A nanobody against a Colwellia acyl-CoA thioesterase

The target was an acyl-CoA thioesterase from Colwellia, possibly a single domain of it: MKLPTVKETIQIRYADLDPLDHVSNAVYGQYFELGRIAWYEAILKEQPDTVIPTTVVAKMTIDYILEIRLGDMVNVVTSCSKKGHKSFELTQLLFSNGKLATRSTVIMVGFNKETRKTCVPLIGWQPSDPM

The starting binder was this nanobody: QVQLVESGGGLVQAGGSLRLSCGASGTSSIFDSMGWYRQASGKQRELVASIHSFGLIVYADSVKGRFTISRDNAKNTVYLQMNSLKPEDTAVYYCKALRQVGVGPVKYWGQGTQVTVSS

This is the structural model for those sequences.
């Protein structure tokens, strides 16, 4: 079963802006996190018996392409590009007014809160179709 | 050994409210998810609401905005607050829990509790 590609609308807040009236670089991680939450929700709606353990970000790479301003129509698109044994890689794209503004690659690691050890996430799923 | 026991079902008039509870016994482990399914007479069992790791919650579209799921991990209990009840909410409501064991999830079901909403 293939993991979905999910688009989620992001609401830009006045508090997100830097002094140049653009979204602060420090805030982009929060937008990508919202995209990941929407992505998990889509998985669970498709297959409610999926177990999604706690996942932690092990690595995030962000390419800033275009600045984002208050009032822009912003969407995050989240897709799983690779699966490892206890990890998976997400490609996340932010679009502003239909144009690619930011690209991220995120390595997620499954984590069992009771054992405090890594675990295999998303059992029974395969990477998404290429974007 | 693990048992899920539902309570709080009953008869209620349309527009009314009920609160379902599901307690788990026979384990102290935290489940990876807990939730509620319902089965109306002659229909397939359907997801109503589920709560997952790090608090992620999923609702069926038909109940969104009217029902609220919550979880008390210390008591190993899940709740379903049902407001603005409609006759089409009439069903047996089942508690379900999932726990990852080895390569796949282990599913636990309760016995069900009847909810009847009169017009």
């Amino acid at each position: 079963m293939k993991l979905p590609t999910v688009k989620e609308t992001i609401q830009i807040r006045y508090a997100d802006l830097d002094p140049l009236d653009h979204v602060s670089n420090a805030v982009y991680g929060q937008y990508f996190e919202l995209g990941r939450i929407a992505w998990y929700e889509a998985i669970l709606k498709e297959q409610p018996d999926t177990v999604i353990p706690t996942t932690v970000v092990a690595k995030m790479t962000i390419d800033y392409i275009l600045e984002i301003r208050l009032g822009d129509m912003v969407n995050v698109v989240t897709s799983c590009s690779k699966k490892g044994h206890k990890s998976f890689e997400l490609t996340q794209l932010l679009f502003s007014n239909g144009k690619l503004a930011t690209r991220s690659t995120v390595i997620m690691v499954g984590f069992n809160k009771e054992t405090r050890k890594t675990c295999v996430p998303l059992i029974g799923w395969q990477p998404s179709d290429p974007m | 050994q693990v048992q899920l026991v539902e309570s709080g079902g009953g008869l209620v008039q349309a527009g009314g409210s009920l609160r379902l509870s599901c307690g788990a016994s026979g384990t102290s482990s935290i489940f990876d998810s807990m939730g509620w399914y319902r089965q109306a007479s002659g229909k397939q069992r359907e997801l109503v609401a589920s709560i997952h790791s790090f608090g992620l919650i999923v609702y069926a579209d038909s109940v969104k905005g009217r029902f609220t799921i919550s979880r008390d991990n210390a008591k190993n209990t899940v709740y379903l607050q049902m407001n603005s009840l409609k006759p089409e909410d009439t069903a047996v409501y089942y508690c379900k829990a999932l726990r990852q064991v080895g390569v796949g999830p282990v599913k636990y079901w309760g016995q069900g509790t009847q909810v009847t909403v009169s017009s």

The site comprised a target helix bearing Tyr40, Glu41, Leu44 and Lys45, the following loop from Pro48 to Thr54, and a neighboring stretch around Val120 and Ile123. The binder's CDR2 lay against the helix and loop, while CDR3 met target Asp49 and Val51. Numbering is sequential along each chain and follows no antibody scheme. All structures and outcomes here are model predictions, and experiments might tell a different story.

1. Val103Glu replaced a CDR3 valine that grazed target Ile123. Its predicted effect was to improve binding over the starting design, and it became the current lead. The glutamate lightly touched target Val120 and Ile123. Such marginal contacts do not explain the gain, though a charged side chain may suit an exposed rim.

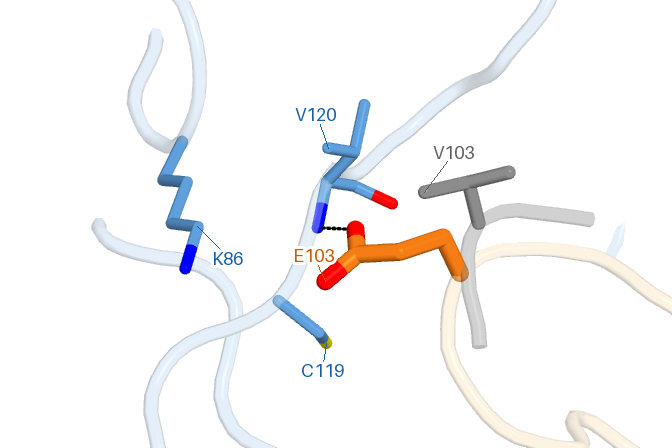
Val103Glu near target Lys86, Cys119 and Val120, with the old binder overlaid on the new pose and the old side chain gray, the new one orange and target residues blue. Here and below, any dashes link polar atoms that lie close in one sampled model; some don't hold up in repeat predictions, and the text doesn't count them.

2. Asp32Arg/Glu103Arg reversed two binder charges, one in CDR1 against target Val51, the other skimming target Val120 and Ile123. Predicted affinity sank far below the current lead's. The model could not place this binder reliably. Arginine's length or charge may have been unwelcome at either position.

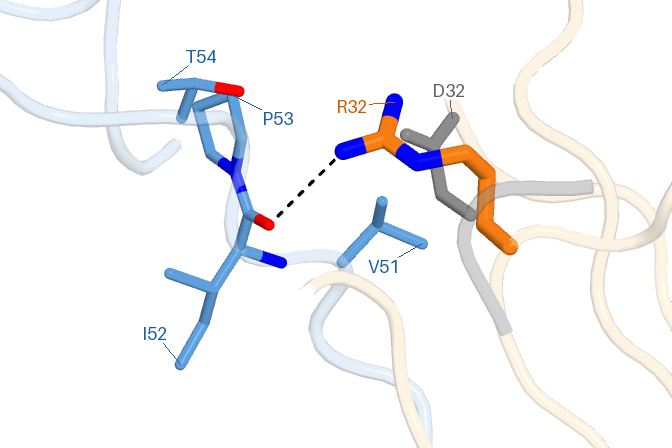
Asp32Arg beside target Val51, Ile52, Pro53 and Thr54.

3. Phe54Ser removed a CDR2 ring that rested on target Tyr40. Against the current lead, predicted binding was worse. Serine touched target Pro53 instead. Binder Ser53 lost its hydrogen bond to the target Ile52 backbone, and binder Leu47 and Val58 lost contact with target Pro48 and Lys45, respectively. The ring probably helped seat the whole loop.

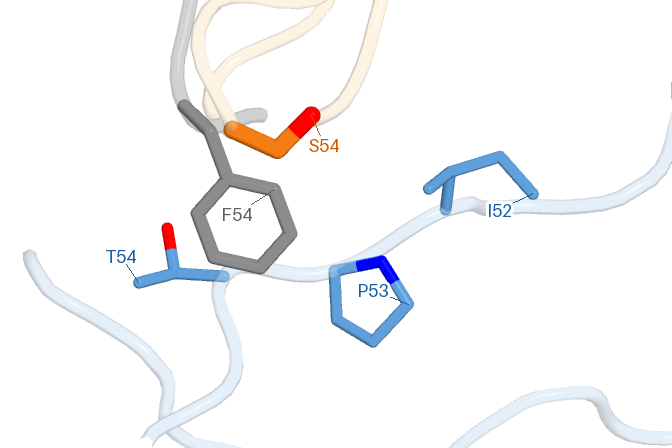
Phe54Ser near target Ile52, Pro53 and Thr54, with the old binder overlaid on the new pose.

4. Pro105Glu changed a CDR3 proline that brushed target Val51. It greatly reduced predicted binding relative to the current lead. The binder adopted another pose, with the glutamate just reaching target Glu41. A carboxylate was probably a poor partner for the nonpolar surface around Val51.

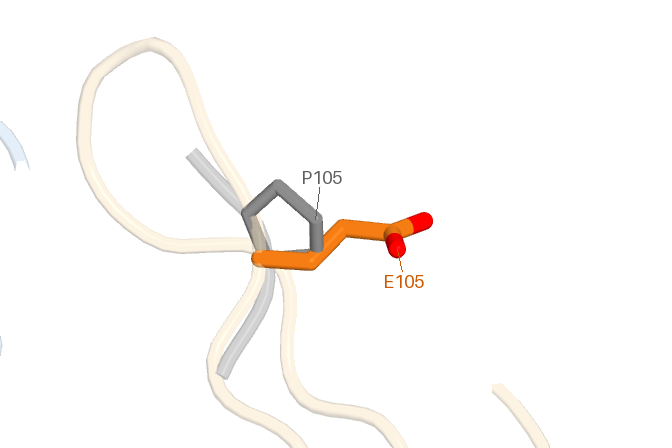
Pro105Glu, with the old binder overlaid on the new pose and no target residue close enough to draw.

5. His52Gly/Ser53Leu altered two CDR2 residues: the histidine lay on target Leu44, and the serine hydrogen-bonded to the target Ile52 backbone. Modelled affinity fell well below the current lead's. No dependable pose emerged. Glycine offers no side chain for packing and leucine no hydroxyl, so either loss could have been responsible.

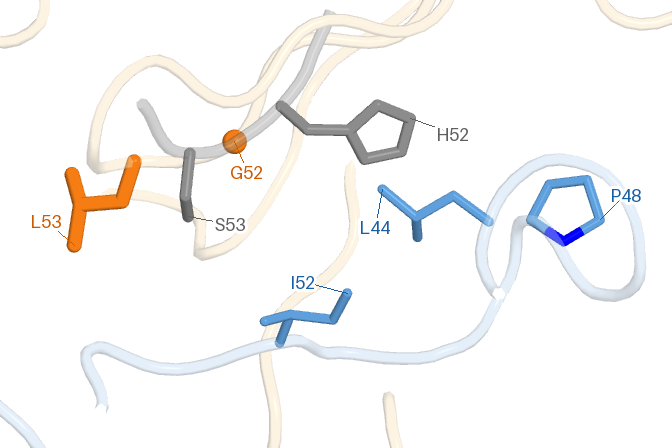
His52Gly/Ser53Leu near target Leu44, Pro48 and Ile52.

6. Leu56Trp enlarged a CDR2 residue nestled against target Tyr40, Glu41 and Leu44. The prediction was far worse than for the current lead, and the binder found no convincing placement. The rigid indole was probably too bulky for this spot on the helix.

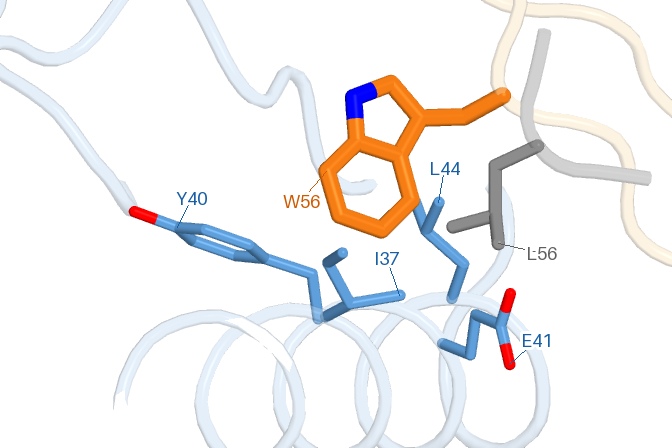
Leu56Trp beside target Ile37, Tyr40, Glu41 and Leu44.

7. Leu56Met/Leu98Val changed that same leucine and one in CDR3 that lay on target Asp49 and Val51. The pair reduced predicted binding relative to the current lead. Methionine kept the helix contacts and added target Ile37, whereas valine barely reached its two partners. Lost packing at 98 is a plausible cause, though methionine's flexibility may also have cost something.

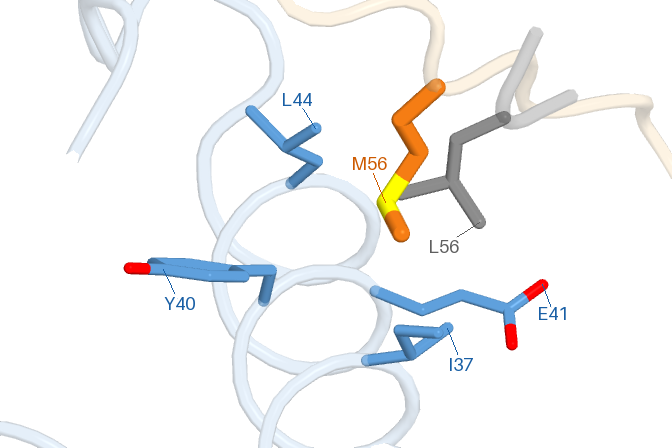
Leu56Met beside target Ile37, Tyr40, Glu41 and Leu44.

8. Ser33Val replaced a CDR1 serine with no consistent target contact. Predicted affinity dropped far beneath the current lead's, and the pose was unresolved. The contacts offer no explanation, but a small polar residue here may support the binder's own loop structure.

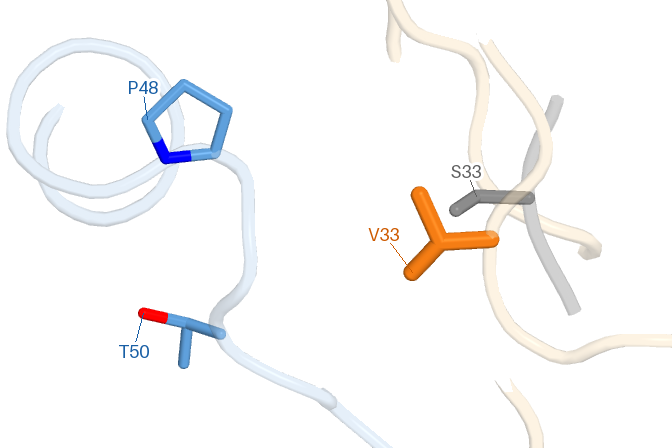
Ser33Val near target Pro48 and Thr50.

9. His52Gln/Pro105Ile changed the histidine on target Leu44 and the proline at the edge of target Val51. Predicted binding was better, and this variant became the current lead. Glutamine kept the Leu44 contact and hydrogen-bonded to the target Ile52 backbone, while binder Ser53 lost its bond there. Isoleucine packed against target Val51 and Ile123. Binder Val58 also reached target Glu41, and binder Asp61 formed a salt bridge with target Lys45. An amide suits exposed backbone and isoleucine suits a hydrophobic patch, so either or both could have helped.

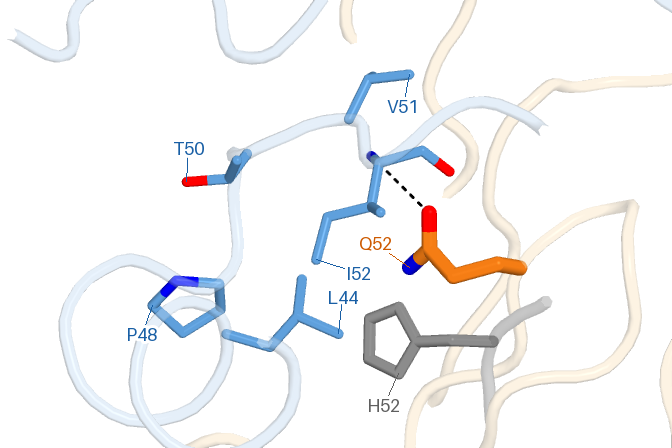
His52Gln among target Leu44, Pro48, Thr50, Val51 and Ile52.

10. Leu98Asn put a polar residue in place of the leucine on target Asp49 and Val51. It sharply reduced predicted binding relative to the current lead. Asparagine retained only the Val51 contact, although binder Tyr37 gained a hydrogen bond to Asp49. Together with the earlier valine, this suggests that the position needed leucine's nonpolar reach.

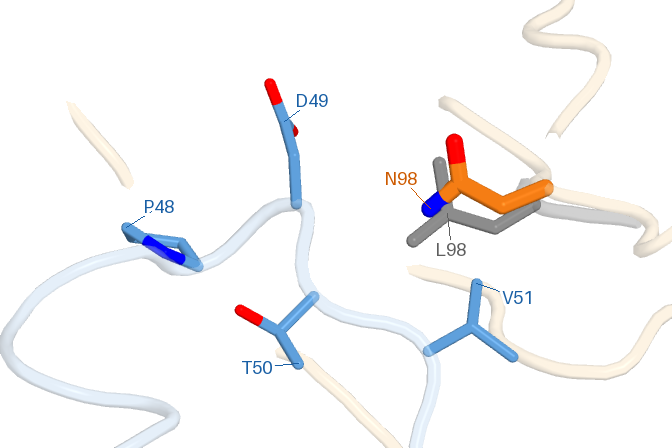
Leu98Asn beside target Pro48, Asp49, Thr50 and Val51.

11. Leu56Thr/Val58Asn changed two CDR2 residues that together covered target Tyr40, Glu41, Leu44 and Lys45. Computed affinity ended far below the current lead's. The pose changed, and neither new residue held a stable contact. Making both polar probably removed the hydrophobic grip on the helix.

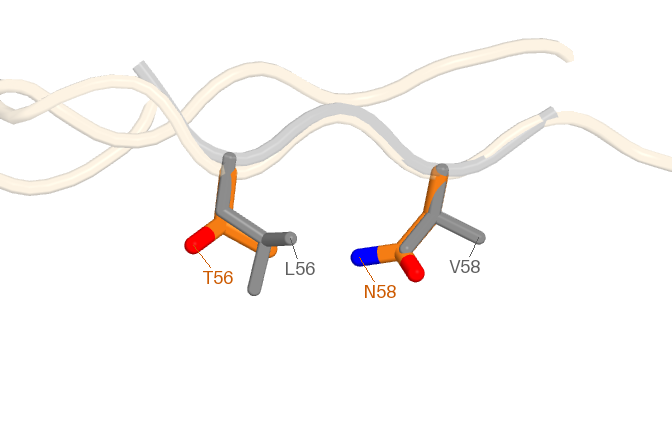
Leu56Thr/Val58Asn, with the old binder overlaid on the new pose and no target residue close enough to draw.

12. Gln52Phe replaced the glutamine that touched target Leu44 and bonded to the target Ile52 backbone. Set against the current lead, it was predicted to bind less well. The ring still packed on Leu44 but could not make the hydrogen bond. Binder Ile105 gained target Thr50, while binder Val58 lost target Glu41 and binder Gln100 lost a hydrogen bond to the target Val120 backbone. Packing alone seemed insufficient at 52.

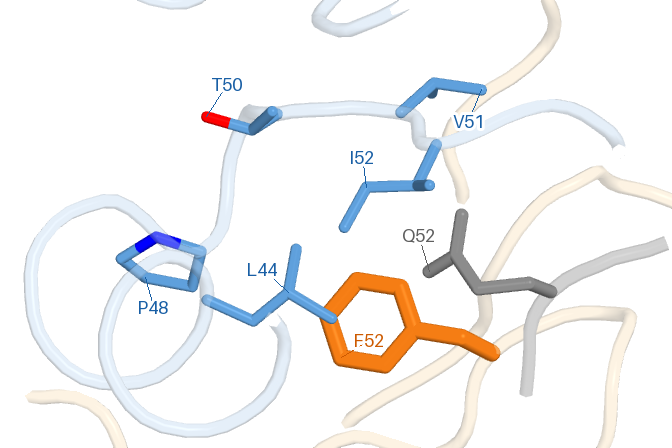
Gln52Phe among target Leu44, Pro48, Thr50, Val51 and Ile52.

13. Asp32Leu/Lys107Tyr replaced the aspartate on target Val51 and a CDR3 lysine salt-bridged to target Asp49. Predicted binding was greatly weakened relative to the current lead. Leucine lay on target Pro53, and tyrosine packed on Asp49 and bonded to its backbone. New contacts appeared, including binder Tyr37 with target Asp49, but binder Gln52 and Gln100 lost their bonds to the target backbone. Those losses and the missing salt bridge probably outweighed the gains, though neither replacement can be blamed alone.

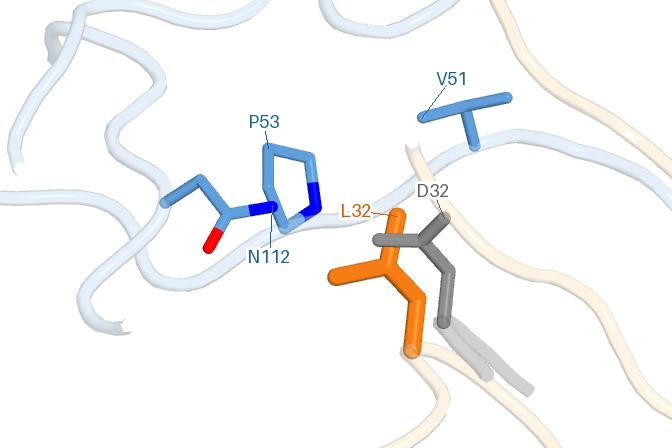
Asp32Leu near target Val51, Pro53 and Asn112.

14. Ser28Tyr/Phe54Asp changed a CDR1 serine that grazed target Glu114 and the ring now resting on target Ile52 and Pro53. Predicted affinity sank far below the current lead's, with no trustworthy pose. Charge on that nonpolar patch is the likelier cause, since serine at 54 had also fared poorly, but the tyrosine may have contributed.

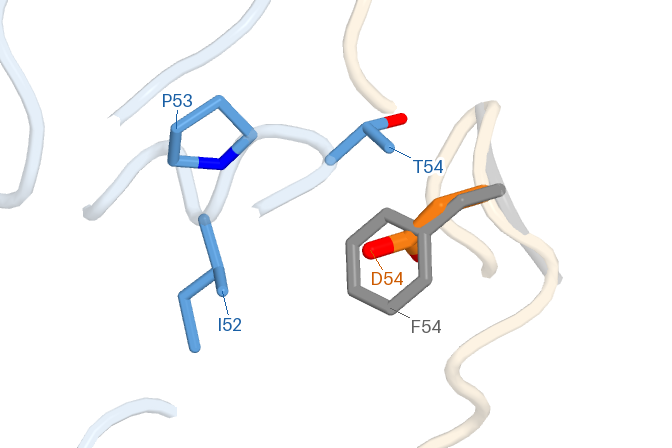
Phe54Asp near target Ile52, Pro53 and Thr54, with the variant overlaid on the earlier design's pose.

15. Phe31Met/Val58Ile changed a CDR1 residue without a lasting target contact and the valine on target Glu41, Leu44 and Lys45. The prediction was better, making this the current lead. Methionine likewise made no regular contact, and isoleucine kept the same three partners. Its extra carbon may have fitted the helix more snugly, but an indirect effect from position 31 is also possible.

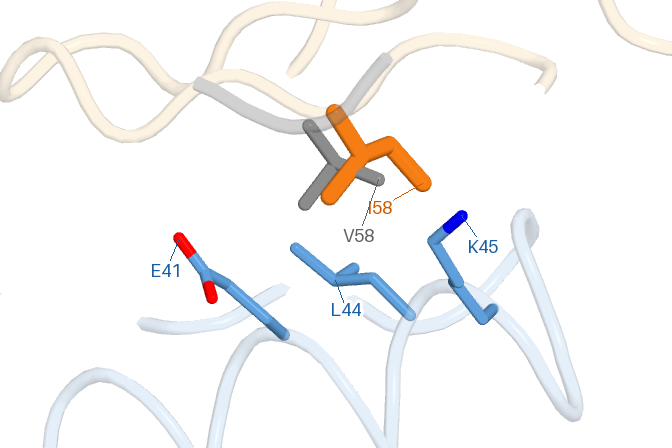
Val58Ile against target Glu41, Leu44 and Lys45.

16. Ser33Val was tried in this new background, where the serine still had no persistent target contact. It cut predicted binding heavily relative to the current lead. This time valine packed on target Val51, and binder Gln52 gained a hydrogen bond to the target Thr50 backbone. These additions do not explain the loss, which again may reflect strain within the binder.

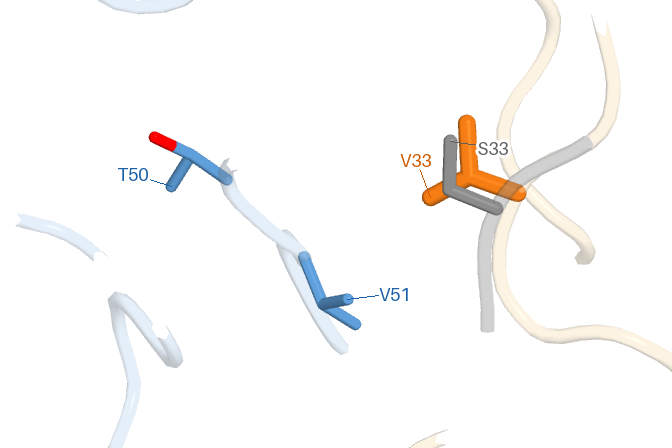
Ser33Val beside target Thr50 and Val51.

17. Ser29Phe/Ser33Val paired that replacement with one at a CDR1 serine skimming target Glu114. Modelled affinity lay far below the current lead's. Phenylalanine found no stable partner, and the new contacts of the previous variant recurred. Since Ser33Val alone had been so costly, little can be inferred about position 29.

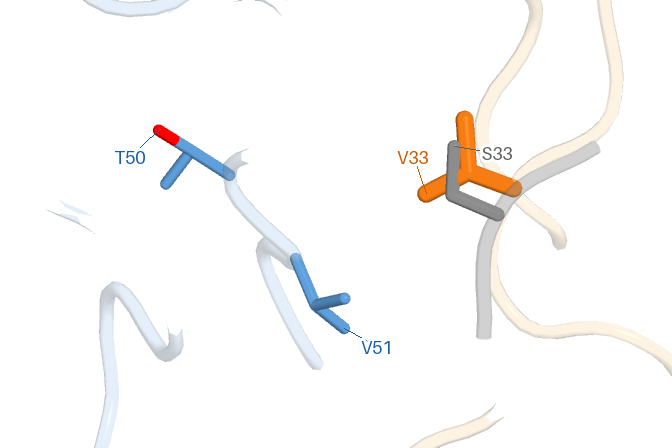
Ser33Val beside target Thr50 and Val51 in the Ser29Phe/Ser33Val variant.

The best design was variant 15, carrying Phe31Met/His52Gln/Val58Ile/Val103Glu/Pro105Ile. It was predicted to bind far better than the start, with a confidently modelled interface: QVQLVESGGGLVQAGGSLRLSCGASGTSSIMDSMGWYRQASGKQRELVASIQSFGLIIYADSVKGRFTISRDNAKNTVYLQMNSLKPEDTAVYYCKALRQVGEGIVKYWGQGTQVTVSS

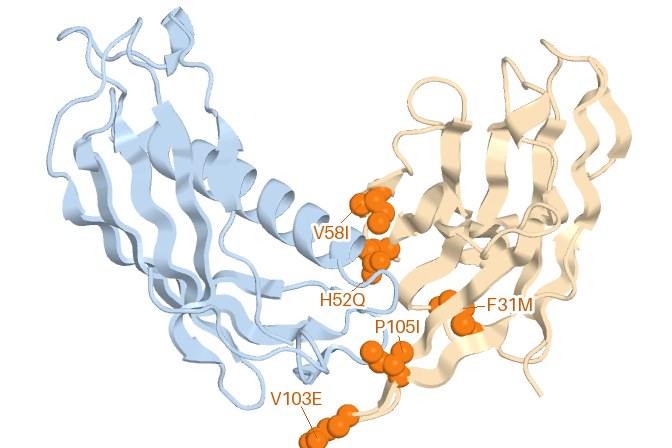
The final complex, with the target pale blue, the binder pale orange and side chains that differ from the start as orange spheres.

Against the target helix, the predictions favor medium-sized aliphatic side chains: binder Leu56 on Tyr40 and Leu44, and binder Ile58 on Glu41, Leu44 and Lys45. At target Ile52 they favor a ring for packing, binder Phe54, and an amide for bonding to the backbone, binder Gln52. Around target Val51 they favor nonpolar reach from binder Leu98 and Ile105, the latter extending to target Ile123. The best design also kept binder Lys96 and Lys107 salt-bridged to target Asp49, Gln100 bonded to the target Val120 backbone, and Glu103 at the rim.

In the binder, the predictions argue against tryptophan at 56, phenylalanine at 52, small polar or charged residues in the hydrophobic positions, and valine in place of Ser33. Added contacts did not by themselves mean better predicted binding, especially when a salt bridge or backbone hydrogen bond was given up in exchange.